# Designing a minibinder against a Mesorhizobium DUF3168 protein

The target was a DUF3168 domain-containing protein from an unclassified Mesorhizobium.

Target sequence: MPDYAGAKAAIRERFEDGWADRTRIAFINEDPEQPWPPKRDSGGPAPWTLIEIKGSGSGIWTFGTDGNRGWRYDGVILAHIYTPVGEGTDEADELAVAAGEIYRAAKFYDDVEGYYVRTLAPEVLDGEDGDEDGKWFVTTMTVEFTYWHRG

Starting minibinder: SLSVEEEASFIIIKAPVNPNASEKEYQRIMKRMKRKVLKLAKKIAPDAEVEVFILMEPGYVETEVEVDVPEELASDVAELLRQNRGELLEIANN

Folding the sequences together gives this model.
Amino acid sequence: MPDYAGAKAAIRERFEDGWADRTRIAFINEDPEQPWPPKRDSGGPAPWTLIEIKGSGSGIWTFGTDGNRGWRYDGVILAHIYTPVGEGTDEADELAVAAGEIYRAAKFYDDVEGYYVRTLAPEVLDGEDGDEDGKWFVTTMTVEFTYWHRG
Amino acid sequence: SLSVEEEASFIIIKAPVNPNASEKEYQRIMKRMKRKVLKLAKKIAPDAEVEVFILMEPGYVETEVEVDVPEELASDVAELLRQNRGELLEIANN
Repeated sequence: MPDYAGAKAAIRERFEDGWADRTRIAFINEDPEQPWPPKRDSGGPAPWTLIEIKGSGSGIWTFGTDGNRGWRYDGVILAHIYTPVGEGTDEADELAVAAGEIYRAAKFYDDVEGYYVRTLAPEVLDGEDGDEDGKWFVTTMTVEFTYWHRG
Repeated sequence: SLSVEEEASFIIIKAPVNPNASEKEYQRIMKRMKRKVLKLAKKIAPDAEVEVFILMEPGYVETEVEVDVPEELASDVAELLRQNRGELLEIANN
């Protein structure tokens, strides 16, 4: 039976499937596989991406025209693109745009009638210095999602 | 008031509804809203799909309509829906 935990897992899986090998991927509260951070073939640092899925914390009571009651959960997906400092913004912007296209106006996790995730239009923010070490430039893509859960 | 927002390949309509209406009255509102929005959307996008929900928050109830259309037609469909805002609002209030 679908649930919000399954919805978050489906969001993660969609990114993993659509991201291919563009960068290595990190997730909140998971240690990435070593070696980390990734390196280019030249030996210098390579880009990587942190995926964060944040919910609003509670659902809204709903029902549809079929009379079934349920919940709507709202949230946001953040893809934080880390690129090496000093290499400009082009690669970071291209990666952030690609991350957004994975979710642009998509509907998925919908194998069971009355349960689905819908993602809205993505937004790419201009990049900034991303961490304390001064090694990474961070460019963030955000996209809002809804999860519809038939009770 | 009634809002119409487009998100790439779909349109979201939100309108407040009477928070004291019965469940049967909400069902009637949803059916009428679905029928009207679908009729309008299909004038431009013949394969349009429409889904209607009632969202219930403390002291505030609204209908939300999701309209799925091809991305290239979304702006035209949204504008037509905005031109019919008054009638859509009457359905939500009735």

All structures and binding changes described here were predicted by computer, not measured at the bench.

## Step 1: p.Phe53Lys/p.Asp68Glu

In the starting binder, Phe53 on strand 3 lay against the target's Trp148, and Asp68 on strand 4 formed a salt bridge with the target's Arg118. With both substituted, predicted binding was reduced, and the starting design stayed. The variant could not be placed reliably on the target. Giving up an aromatic partner for Trp148 may have hurt, but the longer acid could also have contributed.

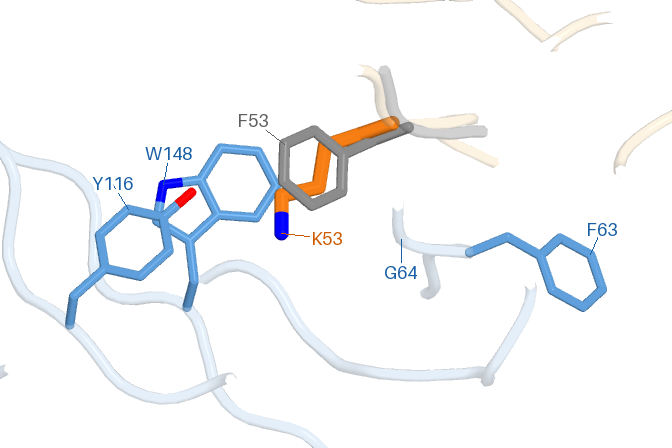
The p.Phe53Lys site, with the old side chain in gray, the new one in orange, and target residues Phe63, Gly64, Tyr116 and Trp148 in blue. Here and below, any dashes link polar atoms that lie close in one sampled model; the description keeps to bonds found in a majority of the models.

## Step 2: p.Glu7Asn/p.Glu66His

Glu7, on binder strand 1, touched the target's Leu120 and hydrogen-bonded to the backbone of Ala121. Glu66, on strand 4, met the target's Tyr116, Arg118 and Trp148 through a hydrogen bond, a salt bridge and packing.

The variant was expected to be a much stronger binder and became the best design so far. Asn7 kept the old contacts and also packed on Ala121, while His66 retained only Trp148. The binder's Ala8 and Glu71 now reached the target's Arg104, although Met56 stopped packing on the target's Trp61. Removing acids from beside hydrophobic side chains may have helped, but neither substitution could be credited alone.

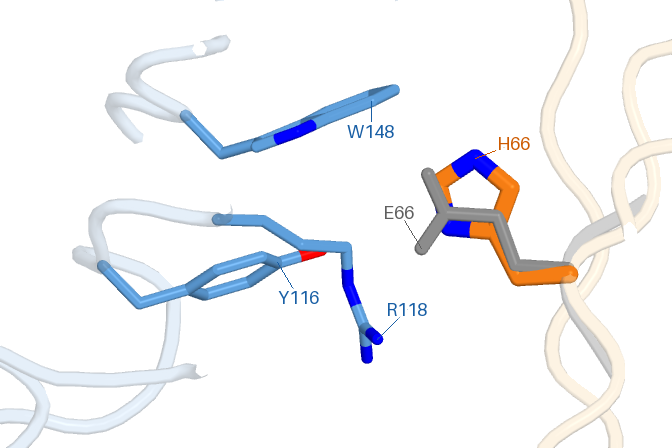
The p.Glu66His substitution beside target residues Tyr116, Arg118 and Trp148.

## Step 3: p.Gln27Glu/p.Glu64Asp

From binder helix 1, Gln27 touched the target's Phe63 and Thr65 and hydrogen-bonded to the Gly64 backbone. Glu64, on strand 4, paired with the target's Arg72. Predicted binding was sharply reduced, and both substitutions were dropped. No dependable arrangement of the complex emerged, so any explanation is tentative: glutamate lacks glutamine's hydrogen-donating amide, and aspartate may have been too short for Arg72.

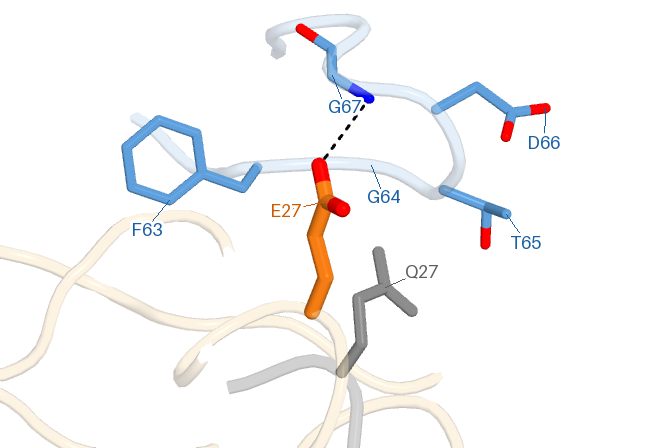
The p.Gln27Glu substitution and the target segment from Phe63 to Gly67.

## Step 4: p.Asn7His/p.Met56Phe

The binder's Asn7 sat against the target's Leu120 and Ala121, while Met56 on strand 3 made only a backbone hydrogen bond with the target's Trp61. Predicted binding was improved, and both substitutions were carried forward.

His7 kept the packing but lost the hydrogen bond to Ala121. Phe56 preserved the strand pairing and spread over the target's Trp61, Thr62 and Phe63, while the binder's Ile54 stopped packing on Phe63. The added aromatic surface was a plausible source of the gain, though it was not tested separately.

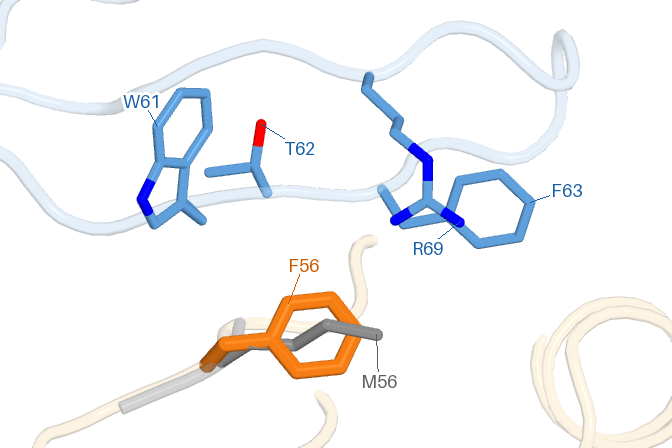
The p.Met56Phe substitution with target residues Trp61, Thr62, Phe63 and Arg69.

## Step 5: p.Phe53Trp/p.His66Tyr

The binder's Phe53 and His66 both rested on the target's Trp148. Enlarging them gave a design expected to be a weaker binder, which was not kept.

Trp53 extended to the target's Thr62, Phe63 and Gly64, and Tyr66 added packing on Arg118 and a hydrogen bond to Arg72. However, the binder's Leu55 lost Thr62 and Trp148, and its Phe10 moved from Leu120 to Ala105 and Ala106. The larger rings may have displaced useful neighbors, at a cost that a new salt bridge from binder Glu51 to Arg118 did not offset.

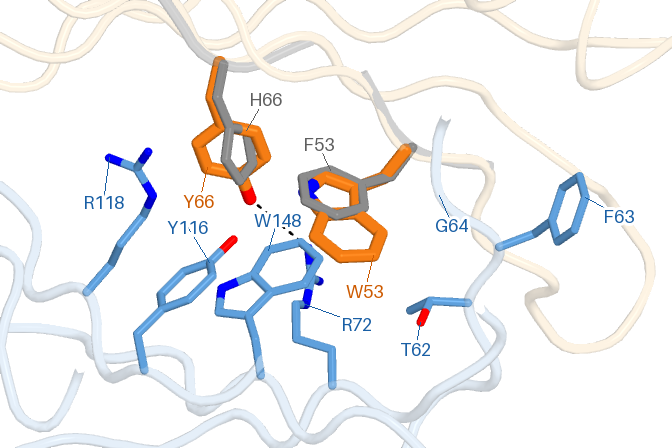
The p.Phe53Trp/p.His66Tyr pair among target residues including Phe63, Arg72, Arg118 and Trp148.

## Step 6: p.Tyr26Phe/p.Leu55His

Tyr26, on binder helix 1, leaned on the target's Phe63, and Leu55, on strand 3, contacted the target's Thr62 and Trp148. Predicted binding was greatly reduced, so the step 4 design remained the best so far.

Phe26 still met Phe63. His55 kept Trp148 and hydrogen-bonded to Thr62 and Arg72, while the binder's Phe56 lost Thr62. A polar ring may have fitted this spot less well than leucine, although the missing tyrosine hydroxyl could not be ruled out.

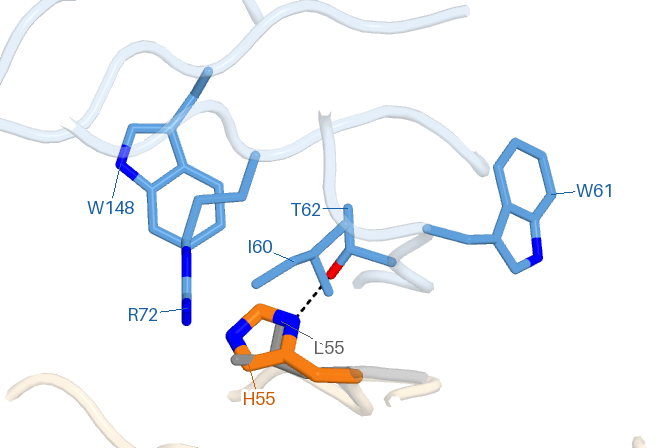
The p.Leu55His substitution near target residues Thr62, Arg72 and Trp148.

## Step 7: p.Tyr26Gly/p.Glu64Phe

This step replaced the binder's Tyr26, which covered the target's Phe63, and Glu64, which paired with the target's Arg72. The result was expected to be a far weaker binder and was discarded. Its position on the target was too uncertain to read contacts from. Glycine offers no side chain and tends to destabilize helices, and phenylalanine cannot form a salt bridge, so either could have been responsible.

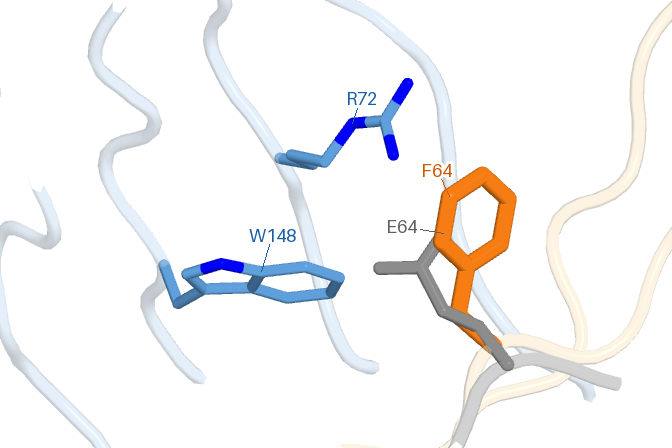
The p.Glu64Phe substitution with target residues Arg72 and Trp148.

## Step 8: p.Glu51Asp/p.Glu71Asn

Glu51, on binder strand 3, only grazed the target's Tyr116, whereas Glu71, on helix 2, formed a salt bridge with the target's Arg104. Predicted binding was much reduced, and the pair was set aside. Neither shorter side chain held a consistent contact with the target. Losing the Arg104 bridge seemed the likelier cause, though the effects were not separated.

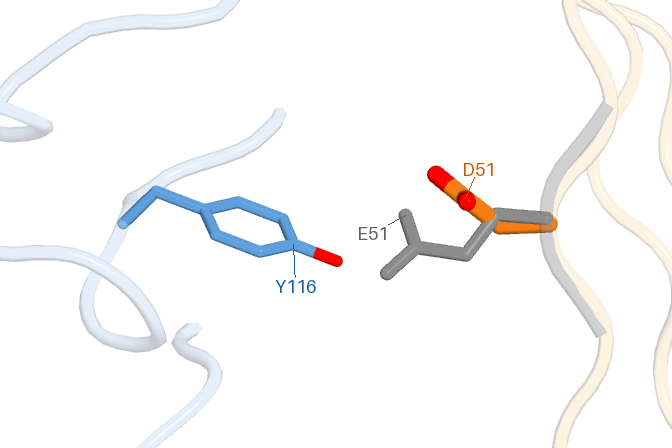
The p.Glu51Asp substitution beside the target's Tyr116.

## Step 9: p.Phe10Trp/p.Glu57Asp

Phe10, on binder strand 2, lay across the target's Arg118 and Leu120. Glu57, on strand 3, touched the target's Ile60 and paired with Arg72. This variant was expected to be a much weaker binder and went no further.

Trp10 kept Arg118 but left Leu120 for Ala105 and Lys107, hydrogen-bonding to the Ala105 backbone. Asp57 retained Ile60 but missed Arg72, and the binder's Phe56 lost the target's Thr62. Uncovering Leu120 and falling short of Arg72 may both have counted.

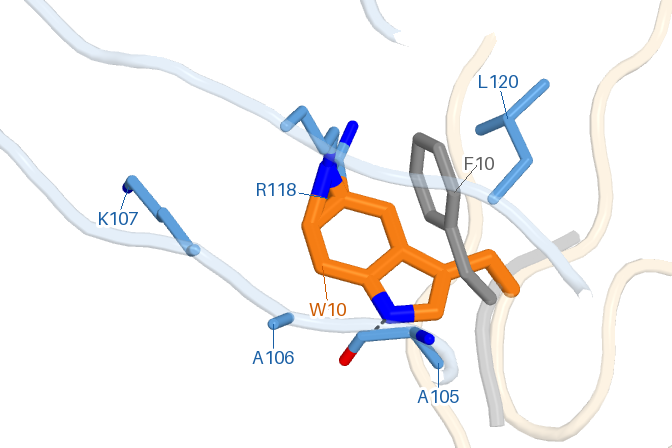
The p.Phe10Trp substitution with target residues Ala105, Lys107, Arg118 and Leu120.

## Step 10: p.Glu57Arg/p.Glu64Arg

The binder's Glu57 and Glu64 each formed a salt bridge with the target's Arg72. Reversing both charges left predicted binding severely reduced, and the best design so far was unchanged. Both new arginines sat close to Arg72, so repulsion had probably replaced attraction. A fresh contact between binder Leu55 and target Ile60 did not compensate.

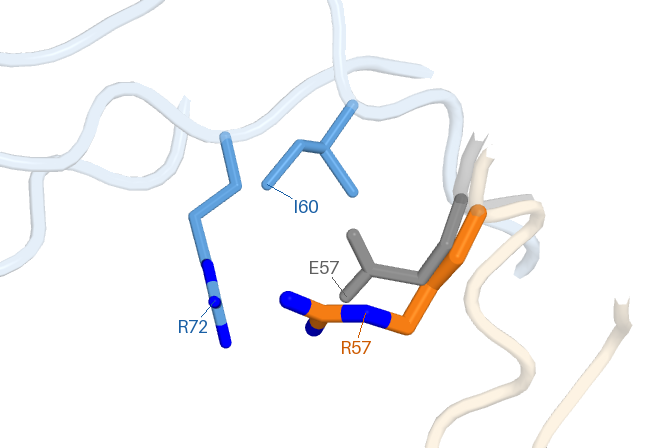
The p.Glu57Arg substitution near target residues Ile60 and Arg72.

## Step 11: p.Glu57Tyr

Here the binder's Glu57, which contacted the target's Ile60 and Arg72, was substituted alone. The new design was expected to be a stronger binder and became the best so far.

Tyr57 packed on Ile60 and hydrogen-bonded to Arg72, so a negative charge was not required here. The ring probably suited isoleucine better, while still reaching the arginine with a polar group. That reading also fitted the earlier variants, in which aspartate fell short and arginine brought a like charge.

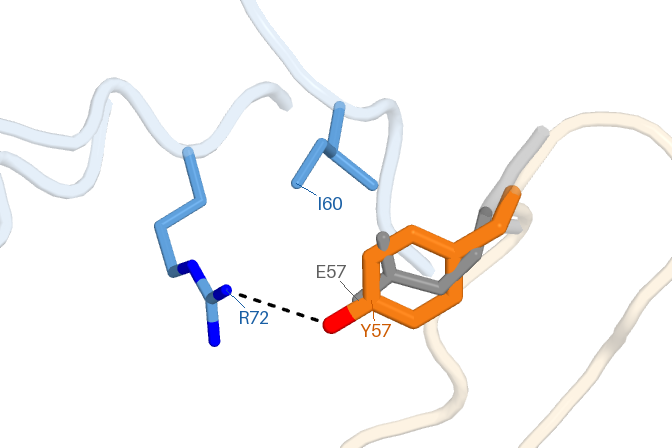
The p.Glu57Tyr substitution with target residues Ile60 and Arg72.

## Step 12: p.Gln27Met/p.Met30Tyr

On binder helix 1, Gln27 touched the target's Phe63 and bonded to the Gly64 backbone, while Met30 lay along Phe63, Gly64 and Thr65. Predicted binding was strongly reduced, and neither substitution was retained.

Met27 contacted Phe63 and Gly67 but lacked the hydrogen bond, and Tyr30 kept Gly64 and Thr65 but lost Phe63. This stretch of the target appeared to prefer an amide paired with a flexible hydrophobic side chain.

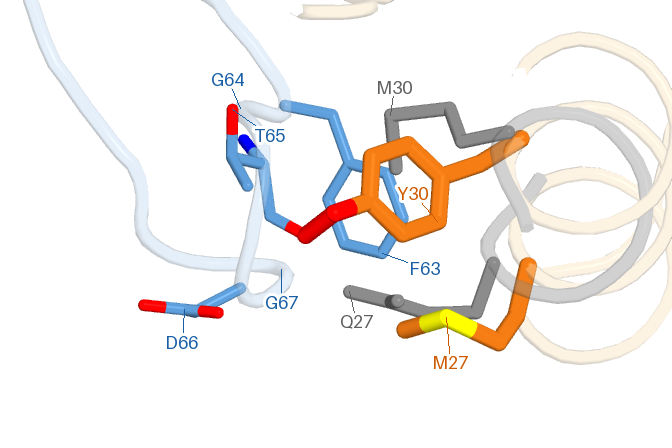
The p.Gln27Met/p.Met30Tyr pair along the target segment from Phe63 to Gly67.

## Step 13: p.Leu55Phe/p.Asp68Glu

The binder's Leu55 met the target's Thr62 and Trp148, and its Asp68 paired with the target's Arg118. With both enlarged, the design was expected to be a far weaker binder and was passed over.

Glu68 kept the salt bridge, Phe55 additionally reached Ile60 and Arg72, and the binder's Ile54 gained a hydrogen bond with Thr62. Farther away, binder Glu23 lost its bridge to target Arg69. The extra bulk may have shifted the binder, but these contacts did not clearly explain so large a decline.

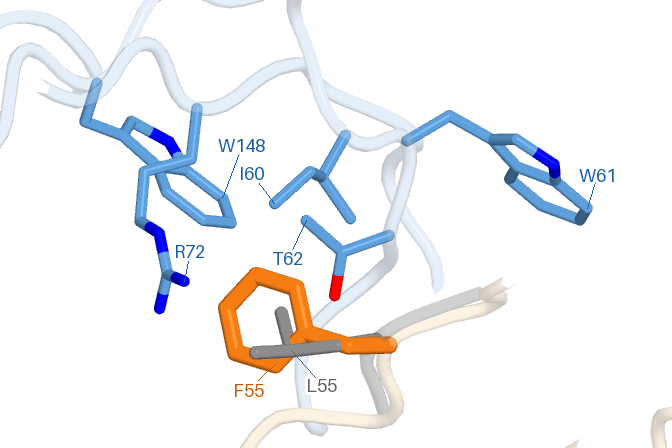
The p.Leu55Phe substitution among target residues Ile60, Thr62, Arg72 and Trp148.

## Step 14: p.His7Trp/p.Glu71Tyr

In the best design so far, His7 touched the target's Leu120 and Glu71 paired with the target's Arg104. Predicted binding was greatly reduced by the substitutions, which were not carried forward. Trp7 packed on Leu120 and Ala121, but Tyr71 found no lasting partner. As in step 8, the decline accompanied loss of the Arg104 bridge, which suggested that it mattered without clearing the other substitution.

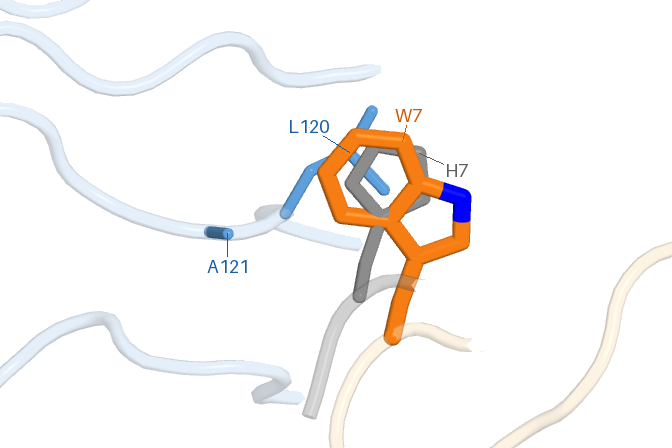
The p.His7Trp substitution beside target residues Leu120 and Ala121.

## Step 15: p.Met30Trp

The binder's Met30, lying along the target's Phe63, Gly64 and Thr65, was the only residue changed. The variant was expected to be a much weaker binder, so methionine stayed. Trp30 touched Thr65 and Asp66, leaving Phe63 and Gly64. Like tyrosine in step 12, the rigid ring seemed unable to follow this surface as methionine did.

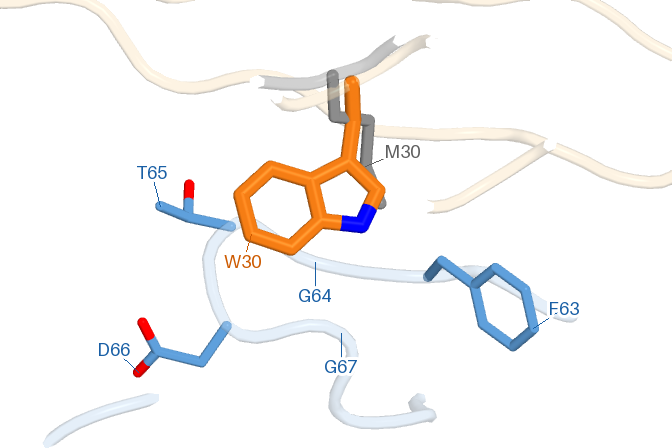
The p.Met30Trp substitution and the target segment from Phe63 to Gly67.

## Step 16: p.Phe10Glu/p.Phe53Tyr

The binder's Phe10 covered the target's Arg118 and Leu120, and its Phe53 rested on the target's Trp148. Predicted binding was sharply reduced, and the pair was dropped.

Glu10 formed a salt bridge with Arg118 but lost Leu120. Tyr53 kept Trp148 and added a hydrogen bond to Tyr116. As with Trp10 earlier, new polar contacts may have been a poor exchange for packing on Leu120, though Tyr53 could have shared the blame.

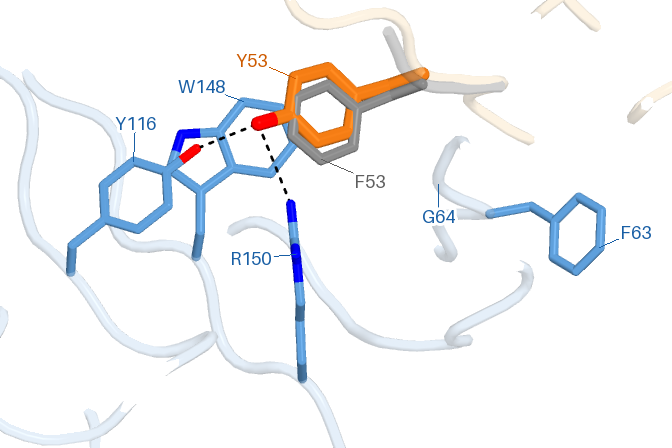
The p.Phe53Tyr substitution with target residues including Phe63, Tyr116 and Trp148.

## The final design

The best design overall came from step 11 and carried p.Glu7His/p.Met56Phe/p.Glu57Tyr/p.Glu66His. It was expected to be a much stronger binder than the starting design, and its interface was modelled with confidence.

Final sequence: SLSVEEHASFIIIKAPVNPNASEKEYQRIMKRMKRKVLKLAKKIAPDAEVEVFILFYPGYVETEVHVDVPEELASDVAELLRQNRGELLEIANN

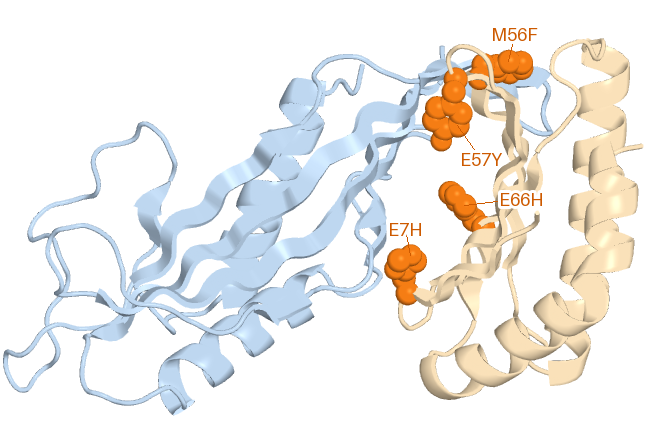
The whole final complex, with the target in pale blue, the binder in pale orange, and side chains that differ from the start as orange spheres.

## What this target wants from a binder

The predictions favored a binder strand paired with the target's exposed strand, with the backbones of binder residues 54 and 56 bonding to target Phe63 and Trp61. Along it, the preferred side chains were phenylalanine at 56 over Trp61 and Phe63, and tyrosine at 57 spanning Ile60 and Arg72. On helix 1, the binder's Glu23, Tyr26, Gln27 and Met30 gathered around target Phe63, with the amide at 27 bonding to the Gly64 backbone and flexible methionine at 30 following the surface.

The target's Trp148 was best met by binder Phe53, Leu55 and His66, and its Leu120 by binder His7 and Phe10. Acids were favored at binder positions 23, 64, 68 and 71, facing target Arg69, Arg72, Arg118 and Arg104 respectively, whereas the better designs did without them at 7, 57 and 66.

The predictions argued against positive charge near Arg72, large rings at binder position 30, added bulk around Trp148, and trading away the contacts with Leu120 or Arg104. Extra contacts often accompanied reduced predicted binding, so fit appeared to matter more. Only the preferences at 30 and 57 were tested by single substitutions, and the rest are less certain inferences from paired changes and modelled contacts.